# Substitutions in a minibinder against an M28 peptidase domain protein

The target was a peptidase M28 domain-containing protein from Enterobacteriaceae, possibly a single domain of it.

Target sequence: MQLVAYASEEPPFFRSDEMGSAVHAASLERPVKLMIALEMIGYYDSAPGSQDYPYPAMSWLYPDRGDFIAVVGRMQDINAVRQVKATLLSSRYLSVYSMNAPGFIPGIDFSDHLNYWQHDIPAVMITDTAFYRNKQYHLPGDTADRLNYQKMAQVVDGVINLLYNSK

Starting minibinder, 84 residues: GLTVRLAEDERDEFGQPIAYILDENGRPILGALYRDKKSGERVIVLPDQDDDGDLIFVKKPLSEFSRDFQDRILDALDEARRAQ

Predicted structure:
């Protein structure tokens, strides 16, 4: 399940999104200034070598341990990514890394919300990097007892604080 | 030698195949050549770092590179297109 948050001039709003069926209603109610997709935010692994990357060169920039949350956006959304990253870091419980990349770079196009509907509106995804860290991703072994609910709560709290304070 | 590989399914803003720039071992150097919609120029999308050292990408017009590099890239692109 994907949770999507929308910042606007009015109070922010949230949707639990099924692909294609709920998007139009959310976009029609008010102007949207920022879209944030929370995509798999619960799996953390501090073991050495627990974090994979699509390109070997990325392992020179980022940790080899999957105990961080990632903030990902398009090339044009650097400021939005910076804003979200700074908010999550203020929790002091989260290690946060970011990436801004073109849509054709592997691992960037995994959220329809970043590519799907409003290219003129800044869009950010928050993710535990899914299959680059969680080897049970989309498999029967991907169970709830493997999740870090404290870190998930910190991510959600950070997003809520961002949306209510971004004015 | 510098070589270029045309993406099978990936397209730029003009519907043209993304052209990956390969190193001497045939591996992508995490850069891509395509035509920029706003300027109409060929650009290379290259990795860079933000103020925190995290990965970002920038567009750099091919015209900002040395003439020798420009000629090599365009020759490699032509060769890749003929091999299609």
């Amino acid at each position: 399940m994907q949770l999507v948050a929308y910042a606007s001039e009015e109070p922010p709003f949230f949707r639990s999104d099924e692909m294609g069926s709920a998007v139009h209603a959310a976009s029609l109610e008010r102007p949207v200034k920022l879209m944030i997709a929370l995509e798999m935010i619960g799996y953390y692994d501090s073991a050495p070598g627990s974090q994979d990357y699509p390109y070997p060169a990325m392992s020179w920039l980022y940790p080899d341990r999957g105990d961080f949350i990632a903030v990902v956006g398009r090339m044009q959304d650097i400021n939005a990514v910076r804003q979200v990253k700074a908010t999550l870091l203020s929790s002091r419980y989260l290690s946060v890394y970011s990436m801004n990349a073109p849509g054709f770079i592997p691992g960037i196009d995994f959220s329809d919300h970043l590519n799907y509907w409003q290219h003129d509106i800044p869009a950010v995804m928050i993710t535990d990097t899914a299959f680059y860290r969680n080897k049970q991703y989309h498999l029967p072994g991907d169970t709830a007892d493997r999740l870090n609910y404290q870190k998930m709560a910190q991510v959600v709290d950070g997003v809520i604080n961002l949306l209510y304070n971004s004015k | 030698g510098l070589t270029v590989r045309l993406a099978e399914d990936e397209r730029d803003e003009f519907g043209q195949p993304i052209a990956y720039i390969l190193d001497e071992n045939g591996r992508p150097i995490l850069g891509a050549l395509y035509r920029d919609k706003k300027s109409g120029e060929r650009v290379i999308v290259l990795p860079d770092q933000d103020d925190d050292g995290d990965l970002i990408f920038v567009k750099k017009p091919l015209s900002e590179f040395s003439r020798d590099f420009q000629d090599r890239i365009l020759d490699a692109l032509d060769e890749a297109r003929r091999a299609q």

The target's site centred on a strand from Tyr97 to Ala101, which paired with the binder's fifth strand. Around it, the target presented Leu61 and Lys85 on helices and Tyr55, Tyr62, Met75 and Phe104 on loops.

All structures here were modelled, so every effect on binding is a prediction rather than a measurement. Each variant carried one substitution in the binder and was compared with the reference, the best design up to that point.

## 1. Proline 28 to tyrosine

Changing loop residue proline 28 to tyrosine gave a variant far superior by the score. Proline had made no steady target contact, whereas tyrosine lay against the target's Tyr55 and Pro56, probably thanks to its longer reach. The binder's Ile29 and Tyr34 also joined the interface. This variant became the reference.

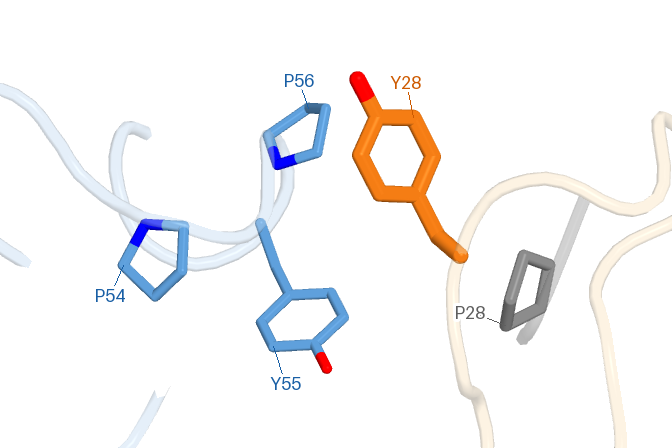
Proline 28 (gray) to tyrosine (orange), with the target's Pro54, Tyr55 and Pro56 in blue. Here and below, any dashes link polar atoms that lie close in one sampled model; the discussion ignores those that don't recur across predictions.

## 2. Leucine 55 to isoleucine

Leucine 55 to isoleucine, in the fifth strand, was far inferior by the score. Isoleucine still touched the target's Leu61 and Tyr62 but lost the contact with Met99 and the hydrogen bond to Tyr62. Branching next to the backbone may have fitted poorly in this particular design.

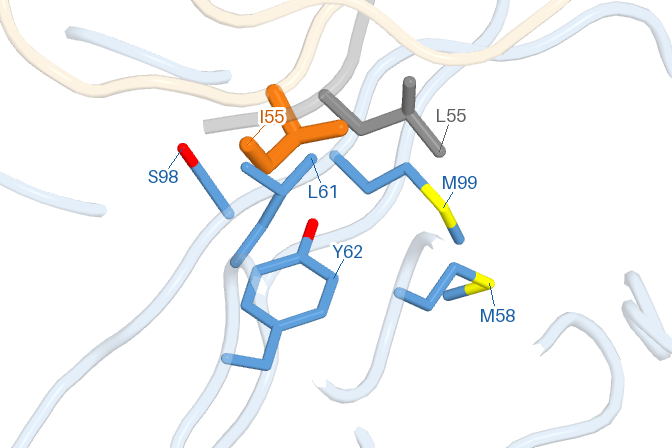
Leucine 55 to isoleucine, with the target's Leu61, Tyr62 and Met99.

## 3. Leucine 46 to tyrosine

In the fourth strand, leucine 46 to tyrosine proved superior by the score and was carried forward. Neither side chain touched the target steadily, and nothing was gained elsewhere, so the contacts did not explain the improvement.

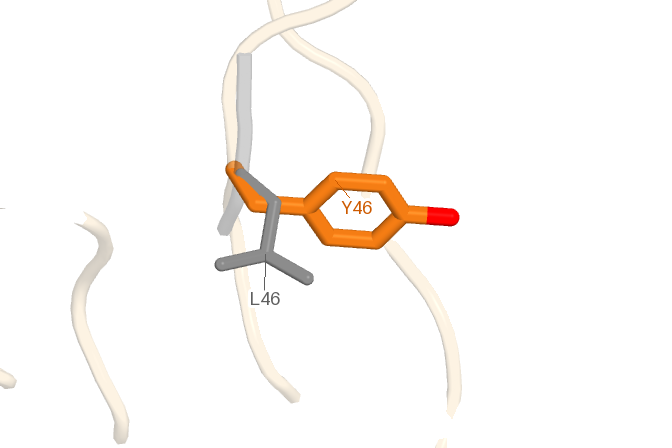
Leucine 46 to tyrosine, with no target residue near enough to draw.

## 4. Glutamate 10 to leucine

The loop substitution glutamate 10 to leucine scored as far inferior. Both side chains rested on the target's Phe104, but the binder's Tyr20 lost its hydrogen bond to that residue's backbone, and binder residues Tyr28 and Ile29 lost some packing. Leucine may have unsettled the surrounding contacts despite suiting an aromatic partner.

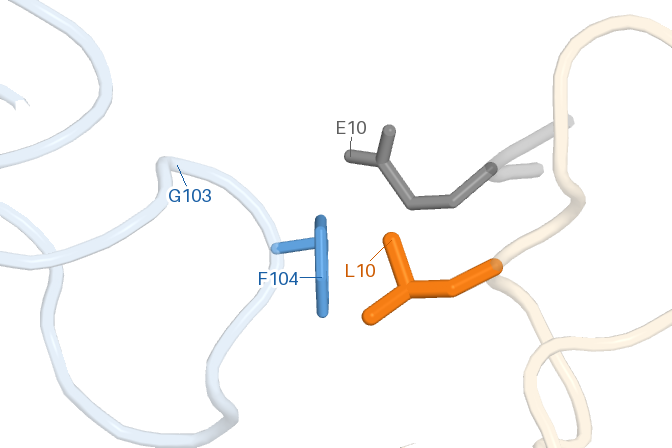
Glutamate 10 to leucine, beside the target's Gly103 and Phe104.

## 5. Aspartate 54 to threonine

By the score, aspartate 54 to threonine in the fifth strand was far inferior. Aspartate had formed a salt bridge with the target's Lys85 and hydrogen bonds with its Ser98. Threonine merely leaned on Ser98, and the binder shifted position. A neutral hydroxyl apparently could not replace the carboxylate.

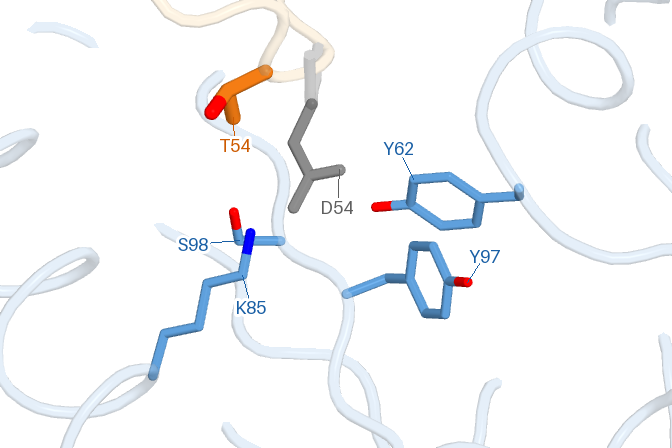
Aspartate 54 to threonine, with the target's Tyr62, Lys85, Tyr97 and Ser98.

## 6. Glycine 53 to methionine

Changing glycine 53 to methionine, also in the fifth strand, left the variant far inferior by the score. Either residue only grazed the target's Leu61, while the binder's Ile56 parted from target Ile78. The contacts explained little, although glycine's backbone freedom may have mattered.

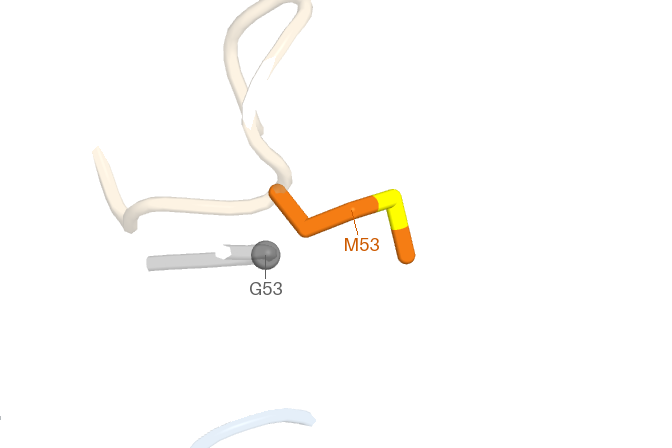
Glycine 53 to methionine, with no target residue within drawing range.

## 7. Alanine 32 to tyrosine

Alanine 32 to tyrosine, in the third strand, was inferior by the score. Tyrosine kept alanine's contact with the target's Phe104 and reached Ile105 too. However, the binder's Tyr20 lost its hydrogen bond, and its Tyr28 left the target's Tyr55 and Pro56. The added bulk seemed to displace more useful contacts.

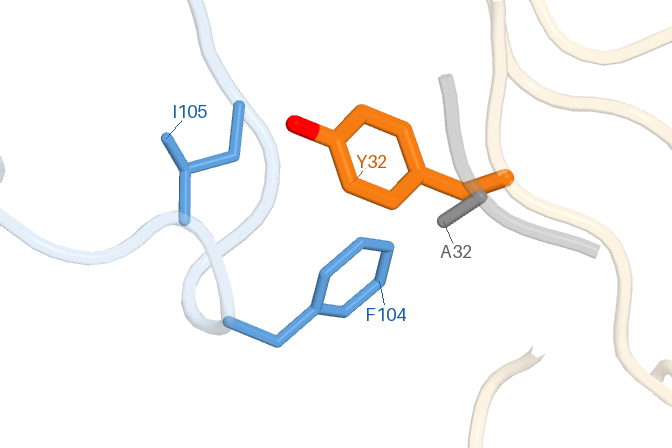
Alanine 32 to tyrosine, near the target's Phe104 and Ile105.

## 8. Lysine 59 to threonine

A far inferior score followed from lysine 59 to threonine in the fifth strand. Lysine had only brushed the target's Met75, threonine made no lasting contact, and the binder's Ile56 lost touch with target Ile78. These small changes did not account for so large a drop.

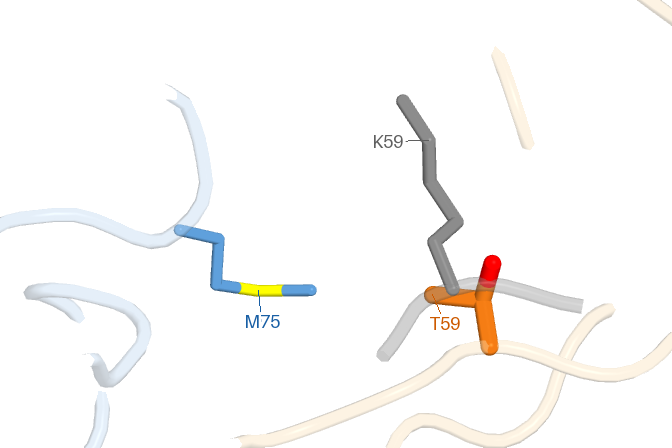
Lysine 59 to threonine, with the target's Met75.

## 9. Leucine 55 to aspartate

Leucine 55 to aspartate was far inferior by the score, and the binder could not be placed reliably on the target. Leucine had nestled among the target's Met58, Leu61, Tyr62 and Met99. Burying a charge among those largely nonpolar side chains would probably be costly.

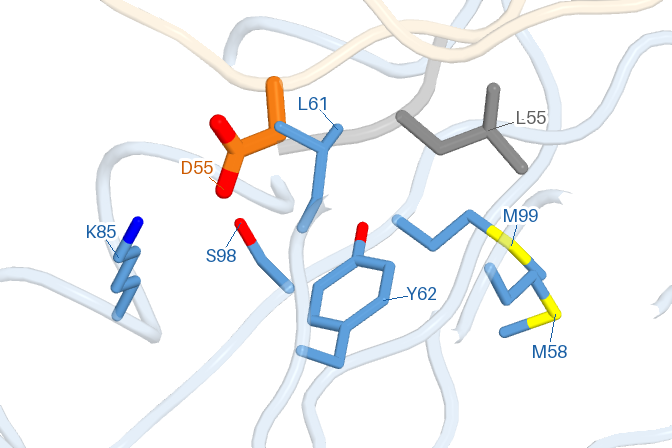
Leucine 55 to aspartate, with the target's Met58, Leu61, Tyr62 and Met99.

## 10. Glutamine 49 to methionine

The fourth-strand substitution glutamine 49 to methionine came out inferior by the score. Contact with the target's Leu61 persisted, but the binder moved: its Glu10 and Tyr20 traded target Phe104 for the backbone of Gly107, and its Tyr28 left target Tyr55. That rearrangement may have outweighed any hydrophobic gain.

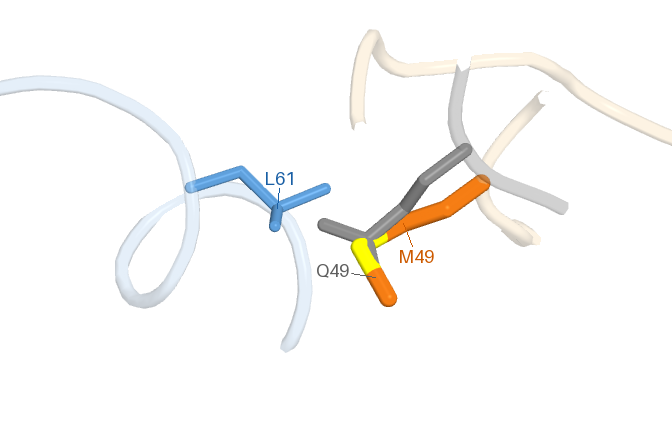
Glutamine 49 to methionine, beside the target's Leu61.

## 11. Leucine 55 to isoleucine

Tried again with Tyr46 in the binder, leucine 55 to isoleucine was superior by the score and entered the reference. Isoleucine gave up the target's Met58 but this time retained Met99 and the hydrogen bond to Tyr62. Only position 46 distinguished this variant from variant 2, suggesting that a residue without steady target contact influenced how the fifth strand fitted.

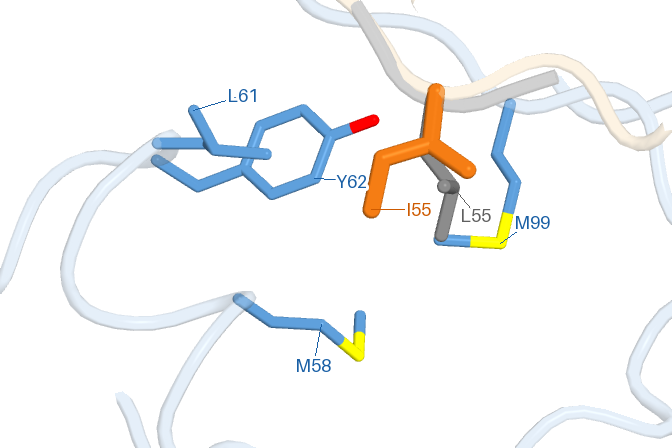
Leucine 55 to isoleucine, among the target's Met58, Leu61, Tyr62 and Met99.

## 12. Tyrosine 28 to proline

Reverting tyrosine 28 to proline produced a far inferior score. Proline reached the target's Tyr55 but not Pro56, which the binder's Arg27 touched instead, and binder Asp50 lost its salt bridge with target Lys85. Together with variant 1, this supported the value of a ring spanning both Tyr55 and Pro56.

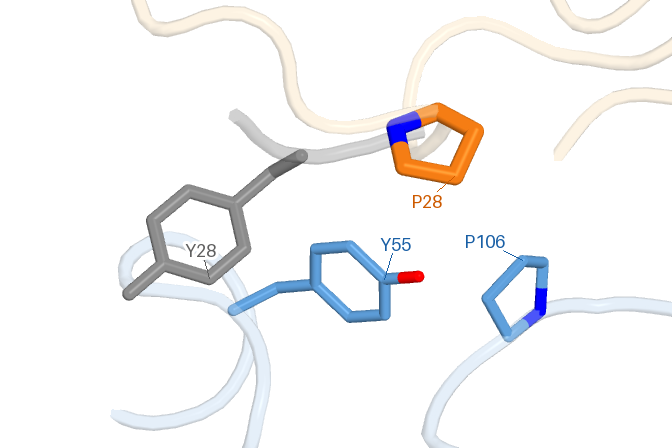
Tyrosine 28 to proline, with the old binder laid onto the new pose near the target's Tyr55 and Pro106.

## 13. Isoleucine 56 to valine

Isoleucine 56 to valine, in the fifth strand, was roughly equivalent by the score, and the reference kept isoleucine. Both side chains lay against the target's Asn100, so the extra carbon appeared dispensable. The binder's Asp50 lost its salt bridge with target Lys85 at little apparent cost.

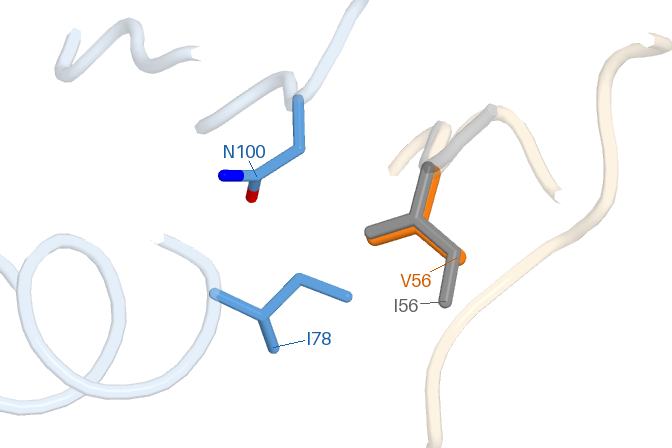
Isoleucine 56 to valine, with the target's Ile78 and Asn100.

## 14. Aspartate 54 to phenylalanine

Changing aspartate 54 to phenylalanine was far inferior by the score. The salt bridge to the target's Lys85 and the hydrogen bonds to its Ser98 vanished, and the ring settled against target Arg82 as the binder shifted. As with threonine, the missing carboxylate was the likely cause.

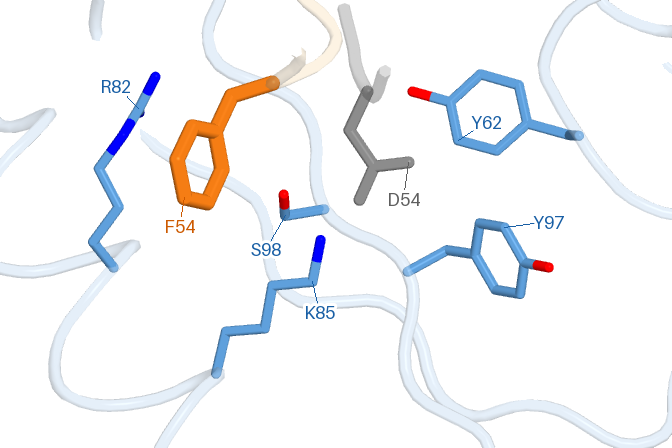
Aspartate 54 to phenylalanine, with the target's Arg82, Lys85 and Ser98.

## 15. Aspartate 52 to asparagine

The loop substitution aspartate 52 to asparagine scored as far inferior. Aspartate had paired with the target's Lys85, whereas asparagine touched its Arg82, and the binder again moved. Because these side chains are similar in shape, the loss pointed to the negative charge.

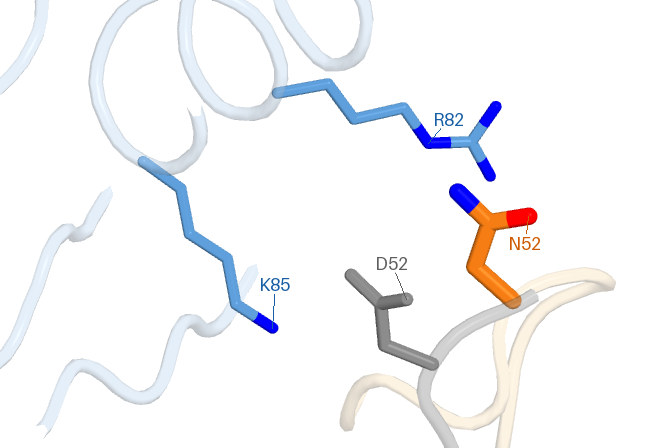
Aspartate 52 to asparagine, near the target's Arg82 and Lys85.

## The resulting design

Variant 11 was the best overall, combining proline 28 to tyrosine, leucine 46 to tyrosine and leucine 55 to isoleucine. It was far superior to the starting design by the score, and its interface was predicted with confidence.

Final sequence: GLTVRLAEDERDEFGQPIAYILDENGRYILGALYRDKKSGERVIVYPDQDDDGDIIFVKKPLSEFSRDFQDRILDALDEARRAQ

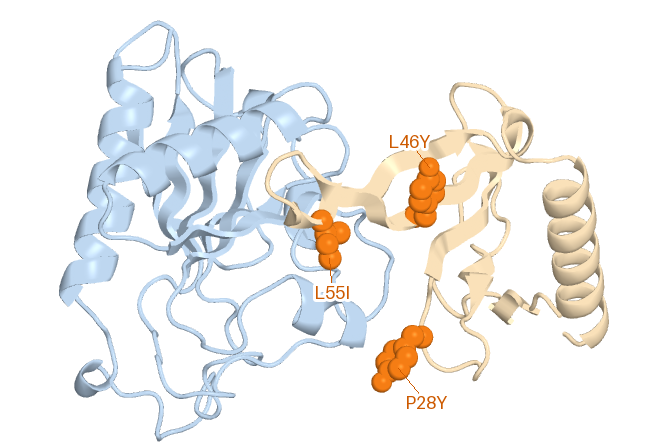
The final complex, with the target pale blue, the binder pale orange and the substituted side chains as orange spheres.

## What the predictions favored

The predictions favored a binder strand whose residues 55 and 57 formed backbone hydrogen bonds with the target's Asn100. Binder position 55 needed a hydrophobic side chain, with isoleucine preferred over leucine only alongside Tyr46. Position 56 accepted isoleucine or valine, while Phe57, never varied, covered the target's Met75 and Pro102.

Negative charges at binder positions 52 and 54 were favored opposite the target's Lys85, as was tyrosine at position 28 against the target's Tyr55 and Pro56. Around target Phe104, the preferred binder kept Glu10, a small Ala32 and the hydrogen bond from Tyr20.

The predictions argued against neutralizing either aspartate, placing an acid at position 55 or adding bulk at position 32. They also disfavored the more hydrophobic replacements tried at positions 10, 49 and 53, and threonine in place of Lys59, even though the binder's Gly53 and Lys59 hardly met the target.